# Designing a minibinder against a betaproteobacterial copper-binding protein

Target, a copper-binding protein from Betaproteobacteria: MKSLLSALAAASLVLAFPAHSAEELSEGTVRKIDAPAQRVMVQHGPIKNLGMGPMTMMFKAKDAAMLKTIKEGDKVRFRVEDIGGEYTITRIEAAK

Starting binder, 89 residues: MDIKKILKEIADAIENMPYVKNRLMVIGVLGAFQFELKEEVEKNDPKKAKKYKKEIKKGFDKIFKRIRKRPKDASAKELAEVIRKVAND

Here is the predicted structure of the unmutated complex.
């Protein structure tokens, strides 16, 4: 009867890691993609890390590859920083 | 296309946007206006779109250059006046 405790440990899948989404992500809808300029137009809600209210604006994408992961109409979660005097998306992912 | 009139209308819109508070927000909003305007001229007058896009680029490049020289915390009203000055050149 050794290891009965090890067989019961698998039921503890409820030990989800803590809310790693503590990184402040903002929400929005992709309106237009300007891939040649490496920019994306987002209609967004509040952007708390910048103290920015809801609006629609053009953001620089930090990495051109980000633009390949999204399309017009996508709802997204994203992070914006002030990089070199431009509001730049540093992380973007689809929201369902 | 009357680029000067369009730029003045954009300046009025920016001055009246409640969430536009600094030059980086103005730059982002101007970028959105510029993109939409380029799409509009391509759709509405494809034969002249290349010429109109050059006029749009010239006007907006002057605006961006001047706005980037303003203090980071310049007001929407002050930045709208920069746009109006370019429109009146």
């Amino acid at each position: 009867m050794k290891s009965l405790l090890s067989a019961l440990a698998a039921a503890s899948l409820v030990l989800a890691f803590p809310a790693h989404s503590a990184e402040e992500l903002s929400e929005g809808t992709v309106r237009k993609i300007d891939a040649p300029a490496q920019r994306v137009m987002v209609q967004h809600g509040p952007i708390k890390n910048l103290g920015m209210g809801p609006m629609t604006m053009m953001f620089k994408a930090k990495d051109a590859a980000m633009l390949k992961t999204i399309k017009e109409g996508d709802k997204v979660r994203f992070r914006v920083e002030d990089i070199g005097g431009e509001y730049t998306i540093t992380r973007i992912e689809a929201a369902k | 296309m009357d680029i000067k009139k369009i730029l003045k209308e954009i300046a009025d819109a920016i001055e009246n946007m409640p969430y536009v508070k600094n030059r980086l927000m103005v730059i982002g909003v101007l970028g959105a206006f510029q993109f939409e305007l380029k799409e509009e001229v391509e759709k509405n007058d494809p034969k002249k779109a290349k010429k109109y896009k050059k006029e749009i680029k010239k006007g907006f490049d002057k605006i961006f250059k001047r706005i980037r020289k303003r203090p980071k915390d310049a007001s929407a009203k002050e930045l709208a006046e920069v746009i109006r000055k370019v429109a009146n050149d």

The target site comprised strand residues, including Lys32, Asp34, Arg39, Met41, Met55 to Met58 and Tyr87, and loop residues Met52 to Pro54 and Gly85. The binder faced it mainly with its second helix and the preceding loop. Every structure and outcome here was computed, and none was measured.

## 1. F35H/K72G

The interface after F35H/K72G was predicted to be far less stable than that of the starting design. His35 kept the contacts of Phe35 with target Lys32, Asp34, Met41 and Met58, but its polar ring may have suited the methionines less well. Gly72 gave up a salt bridge to target Asp82. Either change could have been responsible.

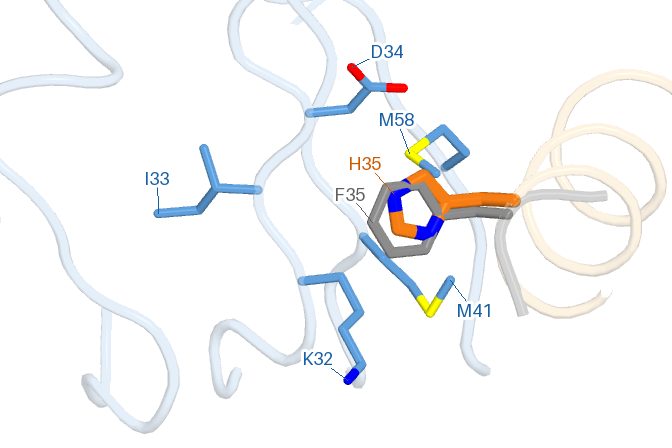
F35H beside target Lys32, Asp34, Met41 and Met58, with the old side chain gray, the new one orange and target residues blue. In every panel, a dashed line is a polar contact in that particular model; the description keeps to bonds found in a majority of the models.

## 2. Y19F/L24W

With Y19F/L24W in place, the binder appeared to fall far short of the starting design. Loop residue Tyr19 had rested on target Gly53 and Pro54, and helical Leu24 on target Asp82, Gly85 and Tyr87. The mutant could not be placed reliably, so crowding by the larger tryptophan was only a guess.

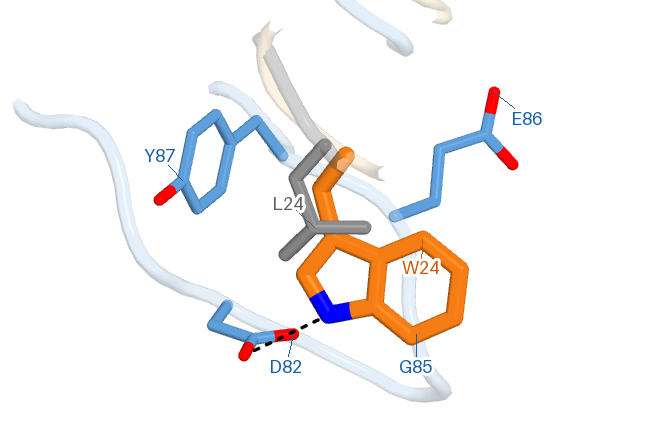
L24W near target Asp82, Gly85, Glu86 and Tyr87.

## 3. M25W/G28I/E36W

M25W/G28I/E36W gave a far looser predicted binder, with no dependable binding position. Met25 had touched target Met52 and Tyr87, Glu36 had touched target Met41, and Gly28 had formed a backbone-to-backbone hydrogen bond with target Met58. Such a bond requires close approach, which added bulk may have prevented.

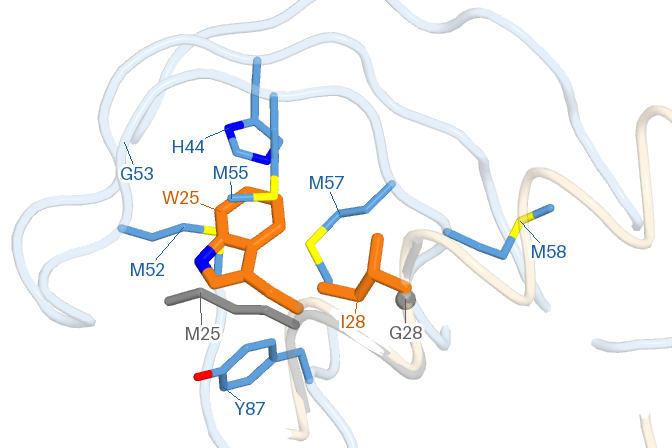
M25W/G28I laid onto the earlier pose, near target Met52, Met57, Met58 and Tyr87.

## 4. L24W/F35K/K72G

The L24W/F35K/K72G mutant was expected to be much less able to bind. Its placement was uncertain. It enlarged residue 24, put a charge where Phe35 had met two target methionines, and removed the salt-bridging Lys72, leaving several possible causes.

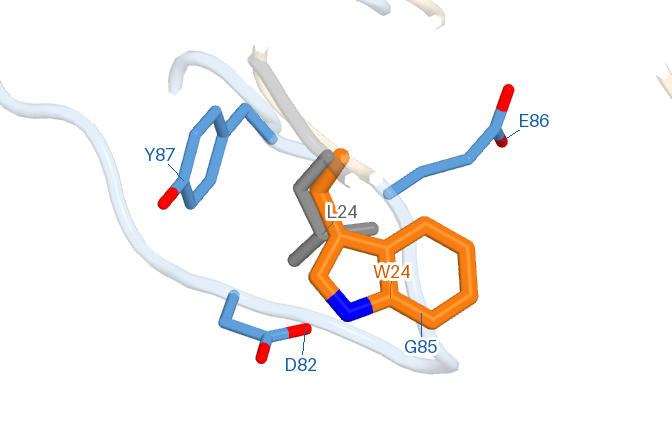
L24W laid onto the earlier pose, near target Asp82, Gly85 and Tyr87.

## 5. Y19F/L24I

After Y19F/L24I, the modelled interface was far less stable. No reliable pose emerged. Isoleucine is the same size as leucine but branches nearer the backbone, so shape may have mattered against target Gly85 and Tyr87. The loss of the Tyr19 hydroxyl, shared with mutant 2, was another candidate.

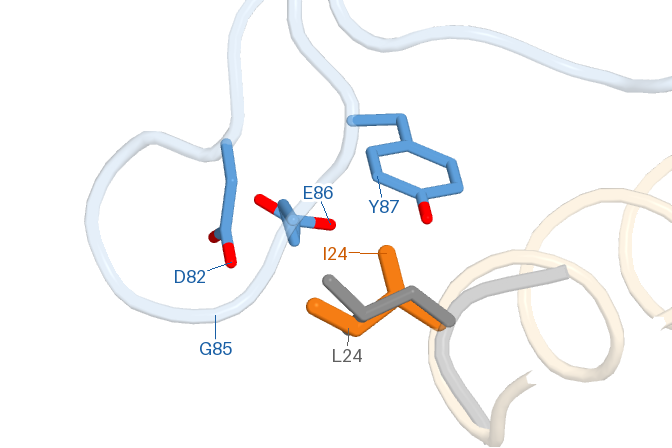
L24I laid onto the earlier pose, near target Asp82, Gly85 and Tyr87.

## 6. Y19L/I27S

Carrying Y19L/I27S, the binder was predicted to outbind the starting design, and it became the best design so far. Leu19 covered target Gly53 and Pro54 as tyrosine had, while helix position 27 made no lasting target contact before or after. Binder Leu24 gained target Glu86, and binder Met25 lost target Tyr87. These small changes did not clearly explain the gain.

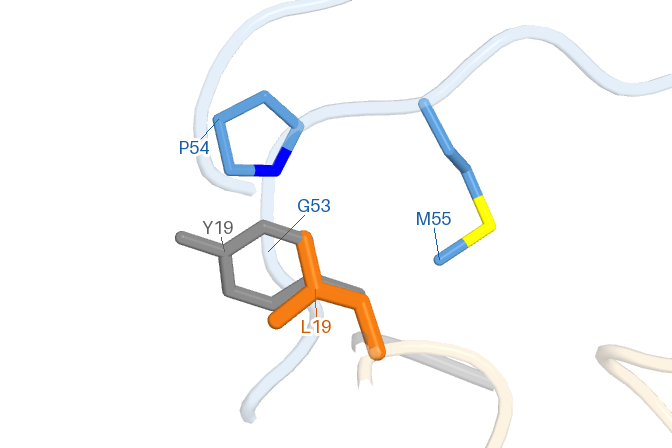
Y19L beside target Gly53, Pro54 and Met55.

## 7. L24F/G28R

L24F/G28R produced a much looser computed binder than the best design so far. It had no trustworthy pose. Both side chains grew, and arginine may have obstructed the close approach of Gly28 to the backbone of target Met58.

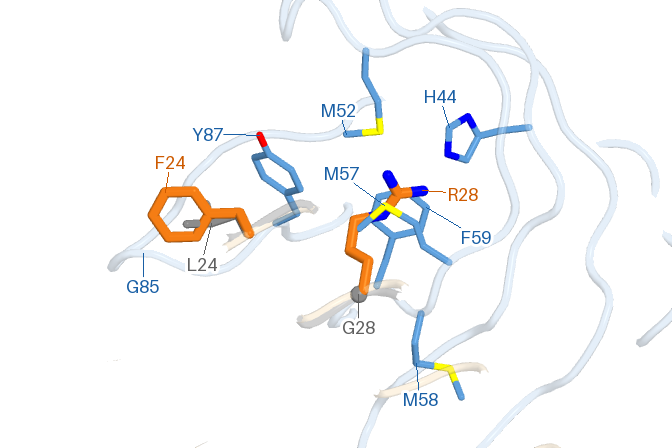
L24F/G28R laid onto the earlier pose, near target Met57, Met58, Gly85 and Tyr87.

## 8. L24I/G31A

The L24I/G31A mutant was predicted to bind far less well. Ile24 kept target Gly85, Glu86 and Tyr87 but lost Asp82. Ala31, in the same helix, settled against target Met58, which glycine had only grazed. The contacts offered little explanation for so large a drop.

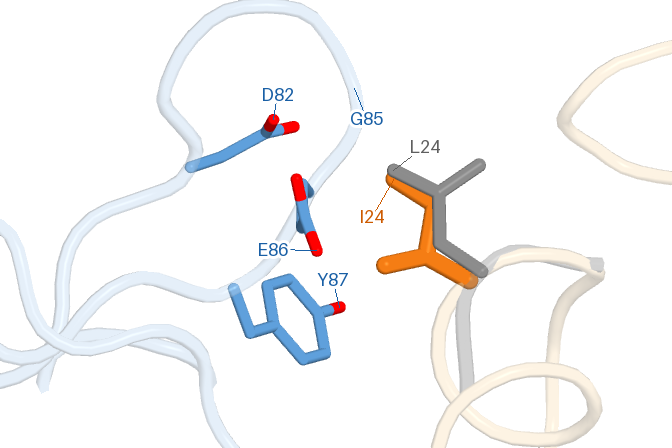
L24I near target Asp82, Gly85, Glu86 and Tyr87, with the old binder laid onto the new pose.

## 9. F35W/E36W

The interface with F35W/E36W was computed to be much less stable. Trp35 touched the same target residues as Phe35, whereas Trp36 lost the contact of Glu36 with target Met41. The extra aromatic surface found no new partners and may have fitted poorly.

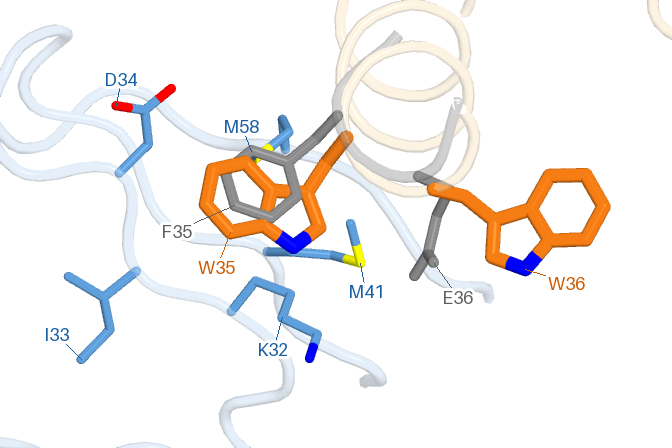
F35W/E36W near target Lys32, Asp34, Met41 and Met58.

## 10. M25E/G28A

With M25E/G28A, the binder appeared to underperform the best design so far by a wide margin. It could not be positioned with confidence. Glutamate put a charge where Met25 had touched nonpolar target Met52, and even a methyl group at 28 may have crowded target Met58.

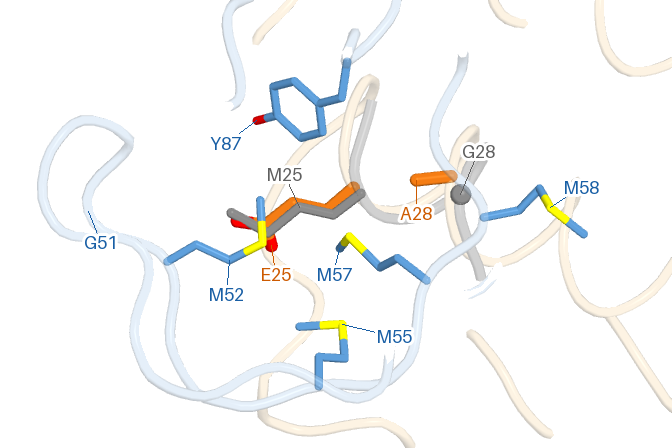
M25E/G28A near target Met52, Met57, Met58 and Tyr87.

## 11. L19G/E39P

L19G/E39P yielded a far looser predicted binder. Gly19 left target Gly53 and Pro54 and only brushed Met55. Pro39 abolished the salt bridge from Glu39 to target Lys32 and may also have distorted the helix. Binder Met25 regained target Tyr87, evidently too little to compensate.

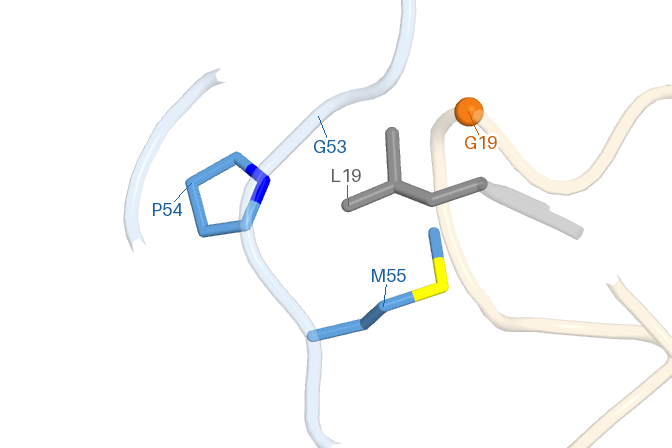
L19G beside target Gly53, Pro54 and Met55.

## 12. L24A/G31Y

The L24A/G31Y mutant was expected to bind better, and it replaced mutant 6 as the best design so far. Ala24 retained only target Tyr87. Tyr31, however, lay against target Arg39 and Met58 and hydrogen-bonded to the arginine. Tyrosine suits such a spot, offering a ring to both long side chains and a hydroxyl to the charged group.

This may have outweighed the lost contacts, which included binder Ala32 with target Met41 and Met57, and binder Phe35 with Met41. Neither mutation was tested alone.

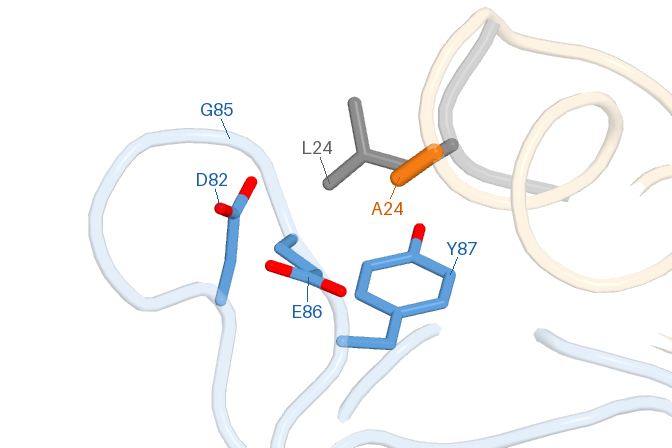
L24A near target Asp82, Gly85, Glu86 and Tyr87.

## 13. L19N/M25Q/Q34K

After L19N/M25Q/Q34K, the predicted interface was more stable, making this the best design so far. Leu19 had by then touched only target Pro54, whereas Asn19 hydrogen-bonded to that residue's backbone and contacted Gly53. A small amide is a natural partner for exposed loop backbone.

Gln25 kept target Met52 and Tyr87 and added Met55. Binder position 34 stayed clear of the target, and binder Ala32 recovered target Met41. The new contacts plausibly helped, though their separate effects were unknown.

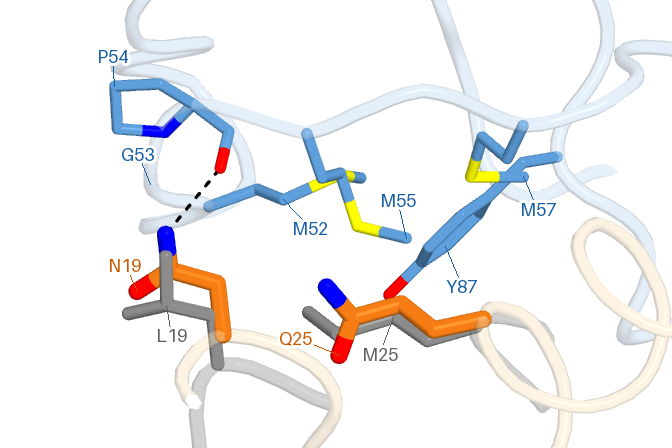
M25Q/L19N near target Met52, Gly53, Pro54, Met55 and Tyr87.

## 14. V29I/E36P

With V29I/E36P, the binder was predicted to trail the best design so far by a long way. Val29 had skimmed target Met55, Thr56 and Met57. Ile29 pressed on Met55, and Pro36 kept target Met41. Although binder Ala32 regained target Met57, binder Asn19 and Val20 lost their hold on target Gly53 to Met55. Extra bulk or a proline-strained helix may have displaced the loop.

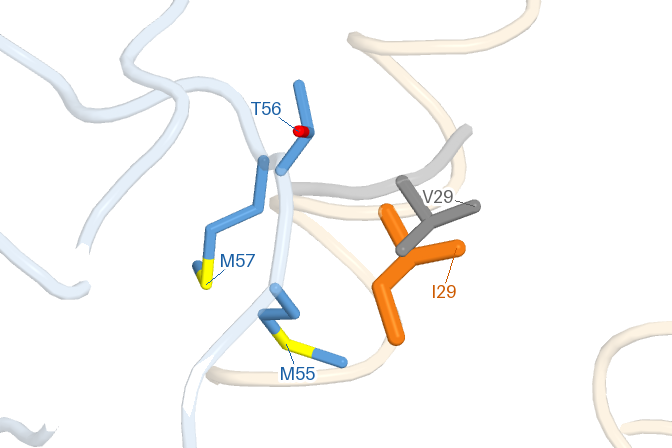
V29I beside target Met55, Thr56 and Met57.

## 15. M17N/V20L

M17N/V20L gave a much looser modelled binder. Loop position 17 made no persistent target contact in either form, and Leu20 touched target Met55 as valine had. Binder Asn19 lost target Gly53, hinting at an altered loop, but the contacts did not account for the size of the decline.

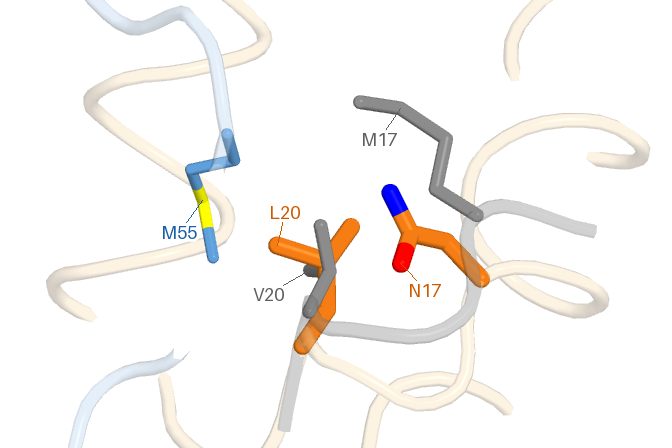
V20L/M17N shown with target Met55.

## 16. V29F/F35Y

The V29F/F35Y mutant was computed to be far less able to bind. Tyr35 added target Met41 to the contacts of Phe35, and binder Ala24 gained target Glu86. Yet Phe29 made no lasting target contact, and binder Asn19 and Val20 again lost target Gly53 to Met55. The parallel with mutant 14 suggested that larger residues at 29 unsettled the loop.

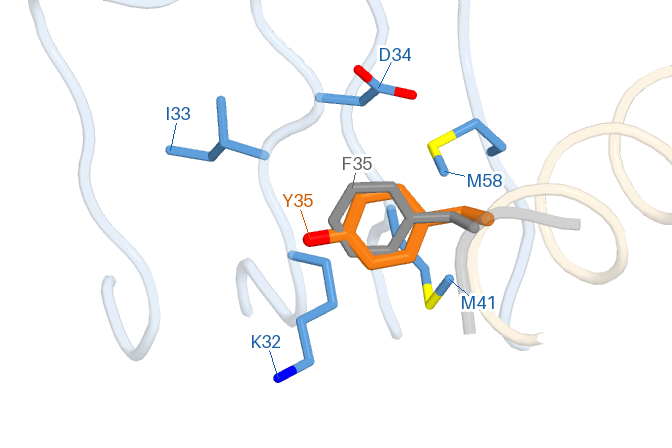
F35Y near target Lys32, Asp34, Met41 and Met58.

## 17. N22Y/Y31I/E39S

The interface after N22Y/Y31I/E39S was predicted to be far less stable. Tyr22 lost the hydrogen bond from Asn22 to target Tyr87. Ile31 still touched target Arg39 and Met58 but could not hydrogen-bond, and Ser39 lost the salt bridge to target Lys32. The binder shifted, and its Asn19 and Val20 contacts disappeared. These polar links may together have held it in register.

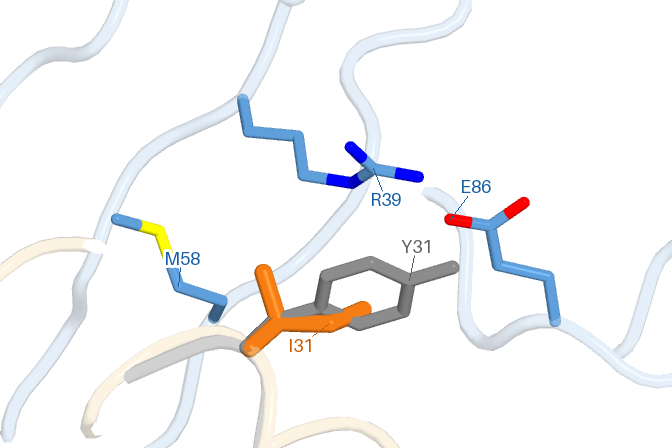
Y31I near target Arg39, Met58 and Glu86, with the old binder laid onto the new pose.

## The resulting design

Mutant 13 was the best overall, with a confidently modelled interface and far better predicted binding than the start. It carried Y19N/L24A/M25Q/I27S/G31Y/Q34K.

Final binder: MDIKKILKEIADAIENMPNVKNRAQVSGVLYAFKFELKEEVEKNDPKKAKKYKKEIKKGFDKIFKRIRKRPKDASAKELAEVIRKVAND

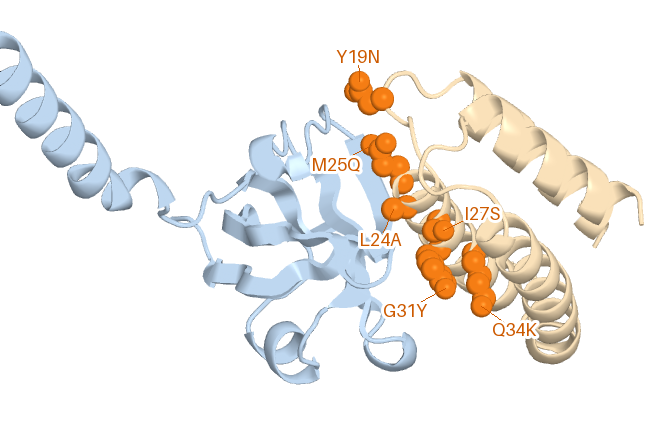
The whole final complex, with the target pale blue, the binder pale orange and side chains that differ from the start as orange spheres.

## What the target wants

Because every mutant combined mutations, individual preferences remained inferences. The predictions favored a closely seated helix, with binder Gly28 bonded to the backbone of target Met58, a small Ala24 against target Tyr87, and neutral Gln25 against target Met52, Met55 and Tyr87. Further along, they favored Tyr31 against target Arg39 and Met58, Ala32 and Glu36 on target Met41, Phe35 across target Lys32, Asp34 and Met58, and acidic Glu39 paired with Lys32. In the binder loop, they favored hydrogen-bonding asparagines at 19 and 22, facing target Pro54 and Tyr87, with Val20 on target Met55.

The predictions disfavored mutants with any side chain at binder position 28, isoleucine or aromatics at 24, larger residues at 29, a replacement for Phe35, or proline in the contact helix.